# Polar Rim, Greasy Middle: Fitting a Nanobody to a BTB Domain

Some protein surfaces ask for one kind of chemistry. This one asks for several at once. Within a small area it offers an exposed tryptophan, a run of polar side chains and backbone, a greasy helical patch, and charged residues of both signs. A binder has to bury oily side chains against the greasy parts without leaving polar groups unsatisfied or putting the wrong charge next to its match.

The target is a BTB domain-containing protein from the nematode *Pristionchus fissidentatus*. BTB domains are well known as protein-protein interaction modules. The binder is a nanobody, a single antibody domain that makes contact mainly through its loops, the CDRs. Nothing described here has been made or tested in a lab: the structures and the outcomes are all computed, and every statement about binding is a prediction.

Target sequence: MFYGDFQEKGKEEIELKDVSHEEFIELLYVIYPSYRPISMYTYRFIADLADRFQMKYAMDRVEEYLTRAWAVNTMQKLVVADEFRLDVLKMHCLQKYTSLKEIKALESLPEFKAFSHETKSAFCLRLLELIE

Starting nanobody: QVQLQESGGGLVQAGGSLRLSCAASAATFSDLNMGWYRQAPGKERAAAAAALRDGGIRAADSVKGRFTISRDNAKNTVYLQMNSLKPEDTAVYYCAAESDLYGFREYWGQGTQVTVSS

Predicted structure:
Amino acid sequence: MFYGDFQEKGKEEIELKDVSHEEFIELLYVIYPSYRPISMYTYRFIADLADRFQMKYAMDRVEEYLTRAWAVNTMQKLVVADEFRLDVLKMHCLQKYTSLKEIKALESLPEFKAFSHETKSAFCLRLLELIE
Amino acid sequence: QVQLQESGGGLVQAGGSLRLSCAASAATFSDLNMGWYRQAPGKERAAAAAALRDGGIRAADSVKGRFTISRDNAKNTVYLQMNSLKPEDTAVYYCAAESDLYGFREYWGQGTQVTVSS
């Protein structure tokens, strides 16, 4: 790995902006919990950045936002929960499926087919809960 | 397939009222989250109010107490009652729908202009 060159050139040309990235990260740690709320327009890229930079605190805020967000539909929340392994959000979303018919309708959807084994297993458990 | 048709926009004096309607053609209207969004000149489209499929009602802070959303599942229609209108409420208002459980697909009306004069 080299950032060895402090130049604007380099593999992570982004590294020419490393100072600005570090400043950006410092800003996030100082102001994120108190300054800029997550919204329906920002949660996706914040989740991507939080995952990329391993920012657990930011990812926890994304999960909290999505658990209460009325402007984001359940399937969109599930995709994020599956991708980033957000178990609290995933369980919250599974409760929105309240009949066998609703879960069976997932079978043909590309998003469902792309879900991890863990998420598909969670749906199976939800199905068992509804068999009464 | 969902088709949305707004009506009720127009010019109104500050302090006045308007009622927007959105008729939806959908086989399962009651399974949709319905909402009104607005876009003022030079700004991003923003949610104003939502009537969720589970019965939940939501409104943006900027319109709480002044705007009331309601839905009539028997008529496949959602309404936005807009009271105490301010010039800042001037925008194109869009009816929107989405499936909560199944989709990344949003359905939008053509929009209706609301203009609030001082």
């Amino acid at each position: 790995m080299f950032y060895g060159d402090f130049q604007e050139k380099g593999k992570e040309e982004i590294e020419l902006k490393d100072v600005s990235h570090e400043e950006f990260i410092e800003l996030l740690y100082v102001i994120y919990p108190s300054y800029r709320p997550i919204s329906m327009y920002t949660y996706r890229f914040i989740a991507d950045l939080a995952d990329r930079f391993q920012m657990k605190y930011a990812m926890d805020r994304v999960e909290e936002y999505l658990t209460r967000a009325w402007a984001v539909n359940t399937m969109q929340k599930l995709v994020v929960a599956d991708e980033f392994r957000l178990d609290v959000l995933k369980m919250h979303c599974l409760q929105k499926y309240t009949s066998l018919k609703e879960i069976k309708a997932l079978e043909s959807l590309p998003e469902f087919k792309a879900f991890s084994h863990e998420t598909k297993s969670a749906f199976c458990l939800r199905l068992l809960e509804l068999i009464e | 397939q969902v088709q949305l048709q707004e009506s009720g926009g127009g010019l109104v004096q500050a302090g006045g009222s308007l009622r927007l309607s959105c008729a939806a053609s959908a086989a399962t209207f009651s399974d949709l989250n319905m909402g009104w969004y607005r876009q003022a000149p030079g700004k991003e489209r923003a949610a104003a109010a939502a009537a969720l499929r589970d019965g939940g009602i939501r409104a943006a802070d900027s319109v709480k107490g002044r705007f009331t959303i309601s839905r009539d599942n028997a008529k496949n229609t959602v309404y936005l009652q807009m009271n105490s209108l301010k010039p800042e409420d001037t925008a194109v208002y869009y009816c929107a729908a989405e499936s909560d459980l199944y989709g990344f697909r949003e359905y939008w009306g053509q929009g209706t202009q609301v203009t609030v004069s001082s």

Residues are numbered sequentially along each chain. In the starting model, the nanobody's CDR3 does most of the work. Its E98 sits against target N73, D100 hydrogen-bonds with T74, L101 nestles among T74, K96, Y97 and E102, Y102 covers A105, L106 and L109, and F104 rests on M75, Q76 and V79. In CDR2, A50 and R58 lie against target W70, while R53 forms a salt bridge with E102. Each mutant below is compared with the current lead, which at first is this starting design.

## The greasy helix and the tryptophan

Model says Y102E weakens the interface with the target, and by a lot. Y102, in CDR3, had been lying over target residues A105, L106 and L109 while its side chain hydrogen-bonded to the backbone of E102. With glutamate there, the model found no placement it could trust. A likely reason is that a negative charge suits neither the oily patch nor the neighboring acidic E102. The lead was unchanged.

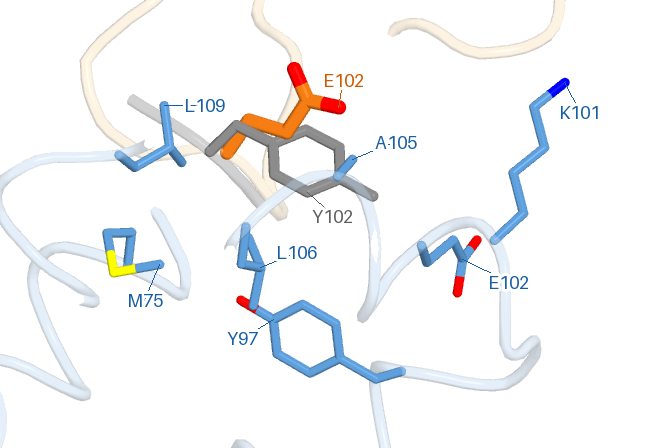
Close-up of Y102E, with target residues M75, Y97, K101, E102, A105, L106 and L109 in blue, the old side chain in gray and the new one in orange. Dashes in these pictures mark polar contacts in a single prediction; the text goes by what most predictions agree on, which may be fewer bonds.

Here's my read on R58Y: probably a large loss in affinity, as predicted. R58 sits in CDR2 and had been resting on target W70. The tyrosine version gave no dependable pose. Another aromatic ring beside a tryptophan sounds reasonable on paper, and the contacts don't explain why it fared so badly. The starting design stayed in the lead.

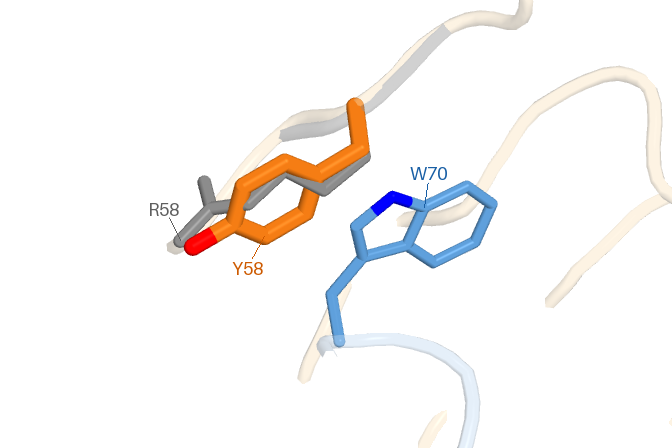
Close-up of R58Y laid onto the earlier design's pose, with target residue W70.

What happens to predicted binding with R53L + R58M + L101F + F104L is that it goes down sharply. Two of these mutations are in CDR2 and two in CDR3, and none of the four residues could be placed with confidence afterward. R53L removes the charge that had paired with target E102, which may have hurt. Still, the four changes came together, so the blame can't be divided among them. The lead carried on as it was.

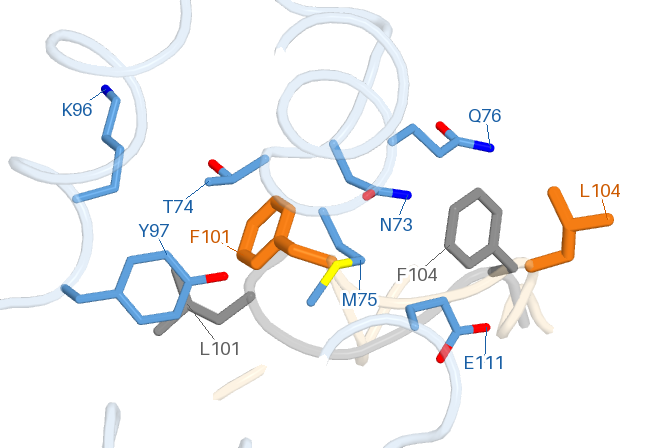
Close-up of F104L and L101F laid onto the earlier design's pose, with target residues N73, T74, M75, Q76, K96, Y97 and E111.

## The acidic residues of CDR3

Model says D100R weakens the interface with the target severely. D100 had been hydrogen-bonding through its side chain to both the side chain and the backbone of target T74, with further backbone-to-backbone bonds to T74 and M75. Arginine is much longer and carries the opposite charge, so it probably can't stand in for a compact acid here. No reliable pose emerged, and the lead was kept.

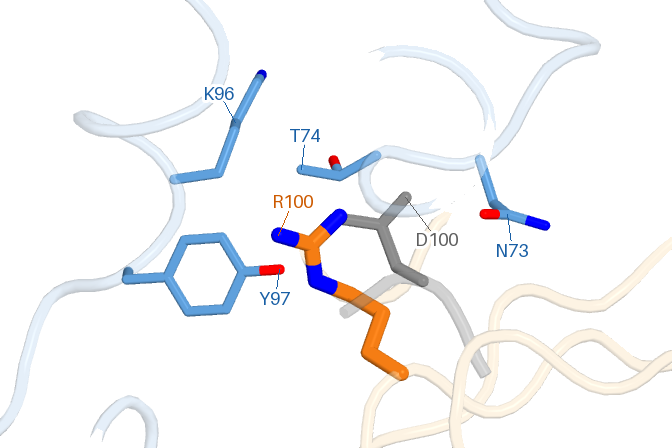
Close-up of D100R laid onto the earlier design's pose, with target residues N73, T74, K96 and Y97.

Here's my read on E98D: probably a large gain in affinity, as predicted. E98 had only rested against target N73. The aspartate does that and hydrogen-bonds to N73 as well, so the shorter acid seems to fit this polar spot better. The whole pose shifted too. E44 settled against Y41, and F104 gained a backbone bond to E111, while Y102 lost its bond to the backbone of E102 and its contact with L106. The net result was still strongly favorable, and E98D became part of the current lead.

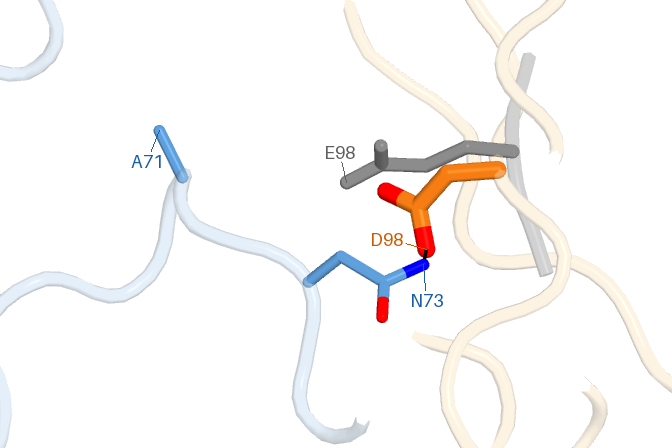
Close-up of E98D, with target residues A71 and N73.

## Along the CDR3 loop

What happens to predicted binding with D100Y + L101R + G103E + F104I is that it falls a long way. In the current lead, D100 bonded to T74, L101 filled its pocket, the backbone of G103 reached N73, and F104 covered M75, Q76 and V79. None of the replacements could be placed confidently. Putting a charged arginine where an oily leucine had been buried is one plausible problem, but four simultaneous changes can't be separated. None was carried forward.

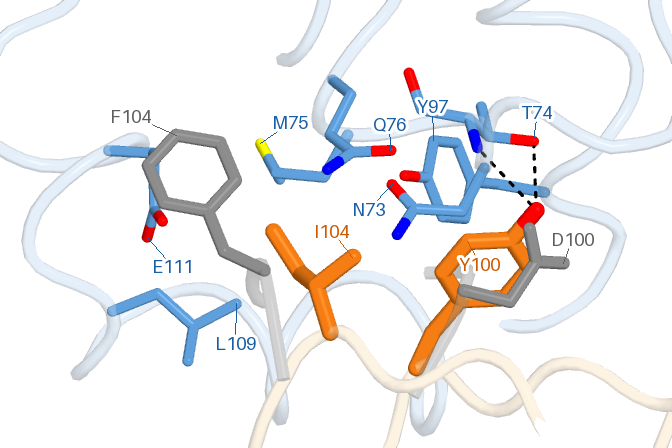
Close-up of F104I and D100Y, with target residues N73, T74, M75, Q76, Y97, L109 and E111.

Model says R53K + D98L + Y102L + R105K weakens the interface with the target by a wide margin. In the lead, R53 paired with E102 and bonded to the backbone of K96, D98 bonded to N73, and Y102 lay against E102 and A105. R105 made only a light contact with N73. The mutant had no trustworthy pose. D98L gives up a polar side chain beside a polar residue, which may have contributed, though this set can't show how much. The lead stood.

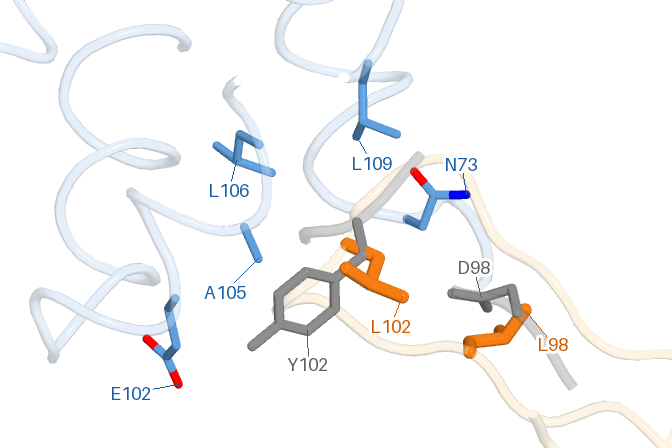
Close-up of Y102L and D98L, with target residues N73, E102, A105, L106 and L109.

Here's my read on L101A: probably a large loss in affinity, as predicted. L101 had been in close contact with target T74, K96, Y97 and E102, and its backbone bonded to Y97. The alanine only brushed its surroundings. D100 picked up a backbone bond to Y97, but Y102 lost its contact with E102, and F104 lost its bond to E111. The small alanine probably leaves a pocket partly empty. The lead didn't change.

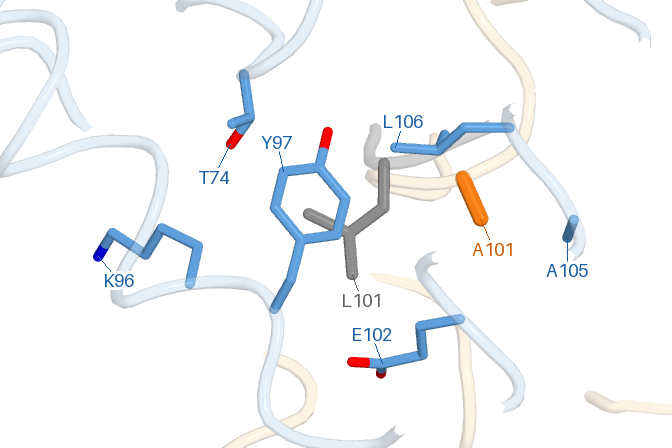
Close-up of L101A, with target residues T74, K96, Y97, E102, A105 and L106.

## CDR2 meets the tryptophan again

What happens to predicted binding with A50K + R53F + R58I + F104L is that it goes up clearly. K50 still lay against target W70 and now hydrogen-bonded to the backbone of W70 and A71. I58 kept its contact with W70. F53 gave up the salt bridge with E102 and only grazed that residue. L104 held on to M75, Q76 and E111, and Y102 regained its bond to the backbone of E102. The new lysine bonds may account for some of the gain, but no mutant separates the four changes. All of them joined the current lead.

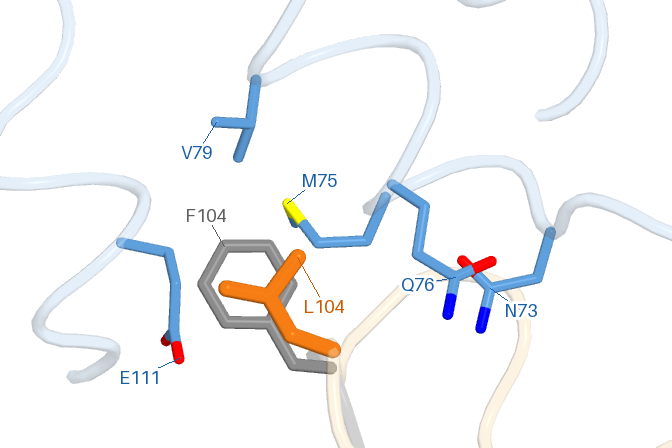
Close-up of F104L, with target residues N73, M75, Q76, V79 and E111.

## Back to the CDR3 tip

Model says L101G weakens the interface with the target drastically. Glycine has no side chain to fill the space between T74, K96, Y97 and E102, and its flexibility may also loosen the loop. The model could not settle on a pose, so leucine stayed.

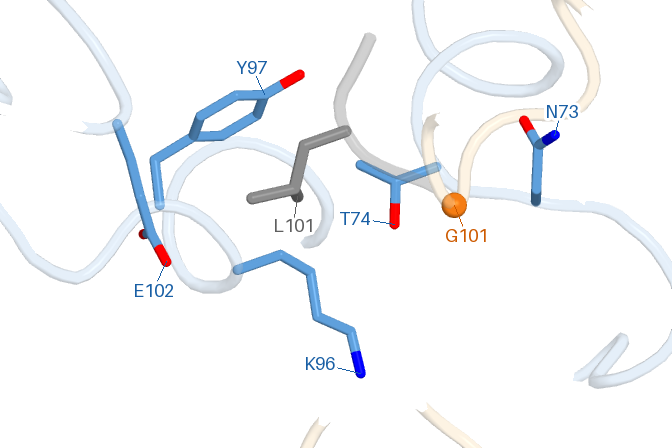
Close-up of L101G laid onto the earlier design's pose, with target residues N73, T74, K96, Y97 and E102.

Here's my read on N33Q + I58W + L101Y + Y102F: probably a loss in affinity, as predicted. The nanobody took up a different pose. W58 left target W70 for T98, Y101 kept only A105 from a new position, and F102, lacking tyrosine's hydroxyl, no longer bonded to the backbone of E102. Q33, in CDR1, had no steady contact. The bulkier ring at 101 may not fit leucine's pocket, but the changes can't be judged one by one. The lead was retained.

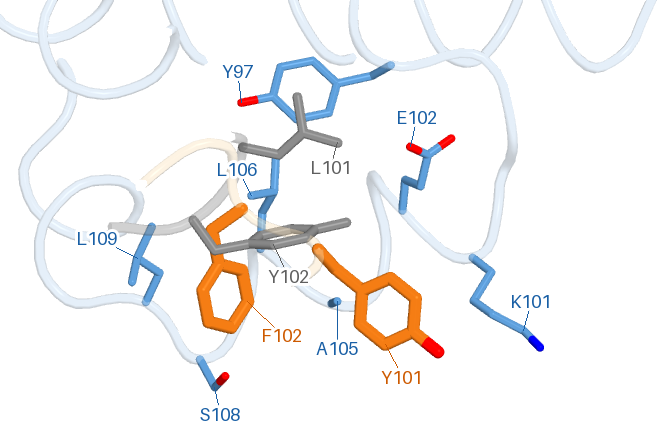
Close-up of Y102F and L101Y, with target residues Y97, K101, E102, A105, L106, S108 and L109.

What happens to predicted binding with D98L is that it drops steeply. This time the mutation was tried alone. D98 had bonded to target N73 and rested against it, and a leucine side chain can't form that hydrogen bond, which probably matters here. No firm pose came out, and D98 remained in the lead.

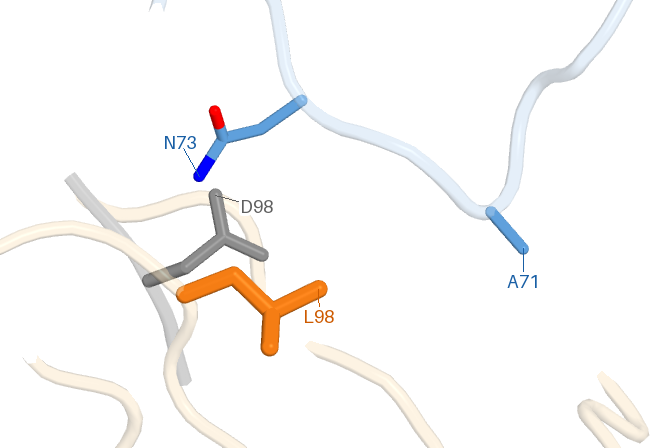
Close-up of D98L laid onto the earlier design's pose, with target residues A71 and N73.

Model says L101I weakens the interface with the target greatly. Isoleucine is as oily as leucine and about the same size, and it kept T74, Y97, E102 and the backbone bond to Y97. It lost K96, however, and elsewhere D98 lost its bond to N73 and Y102 its bond to the backbone of E102. The different branching may fit the pocket poorly. The lead held.

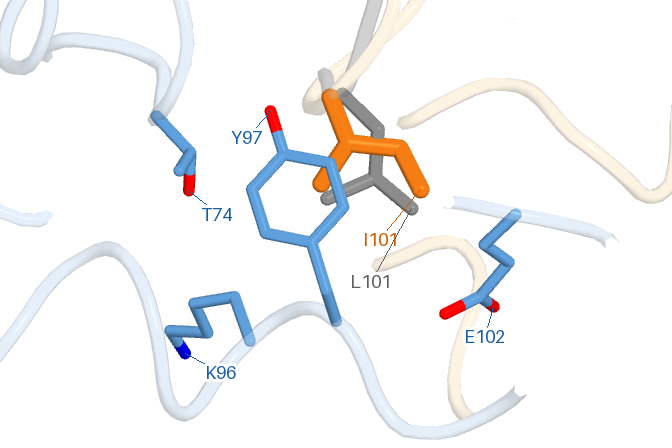
Close-up of L101I, with target residues T74, K96, Y97 and E102.

Here's my read on D100E: probably a loss in affinity, as predicted. Glutamate kept every hydrogen bond D100 had made to T74 and M75, and it also touched N73. Even so, nearby D98 lost its bond to N73. The longer acid may crowd that spot. D100 stayed in the lead.

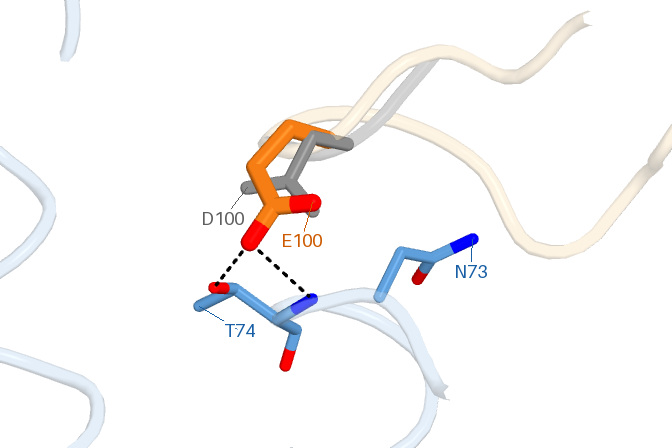
Close-up of D100E, with target residues N73 and T74.

What happens to predicted binding with S99N is that it goes up clearly. S99, also in CDR3, had only a light contact with target N73, and so does N99. The contacts don't explain the gain. The mutation was carried into the lead.

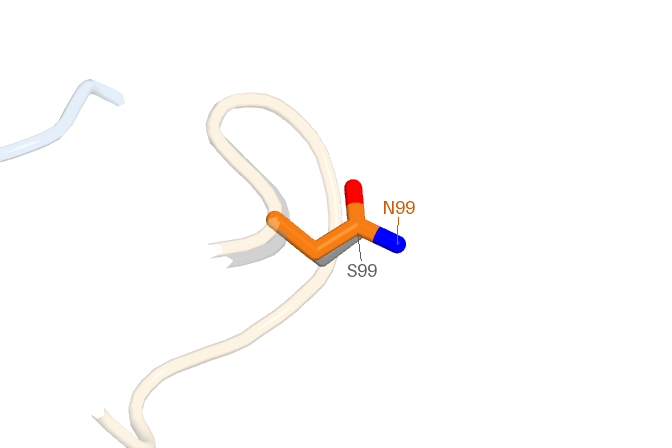
Close-up of S99N, where no target residue is close enough to be drawn.

The best design overall is therefore the starting nanobody with E98D + A50K + R53F + R58I + F104L + S99N, predicted to bind far better than the start.

Final design: QVQLQESGGGLVQAGGSLRLSCAASAATFSDLNMGWYRQAPGKERAAAAKALFDGGIIAADSVKGRFTISRDNAKNTVYLQMNSLKPEDTAVYYCAADNDLYGLREYWGQGTQVTVSS

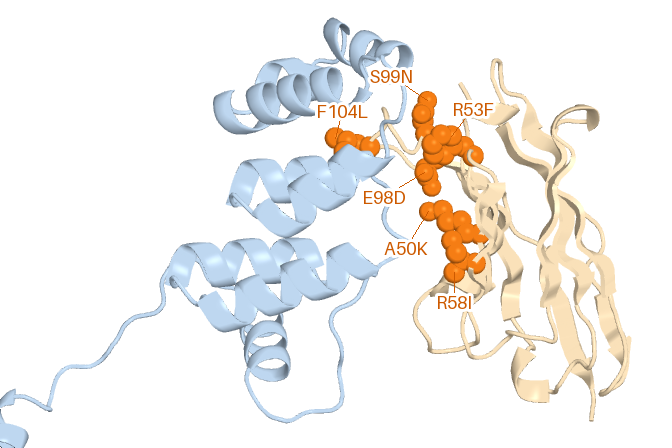
The whole final complex, with the target in pale blue, the binder in pale orange, and the side chains that differ from the start shown as orange spheres.

## What this target wants from a binder

The predictions favor a CDR3 that alternates between polar and oily contacts. At 98, beside target N73, they favor a short acid: aspartate did better than glutamate, and leucine failed on its own. At 100, beside T74, aspartate again looks best. Arginine and glutamate each lost when tried alone, so both the charge and the length seem to matter.

Position 101 appears the least forgiving. Leucine fills the space between T74, K96, Y97 and E102, and alanine, glycine and isoleucine were each predicted to be much worse. At 102, tyrosine suits the greasy patch of A105, L106 and L109 while also bonding to the backbone of E102. Glutamate there is best avoided; leucine and phenylalanine appeared only in losing combinations, so the case against them is weaker.

Around W70, lysine at 50 and isoleucine at 58 work as part of a set, while tyrosine at 58 did badly alone in the starting design. The salt bridge from R53 to E102 seems dispensable, at least in that same set. Leucine at 104 appeared in both a losing and a winning combination, so its value depends on its company. Asparagine at 99 is favored, for reasons the contacts don't reveal.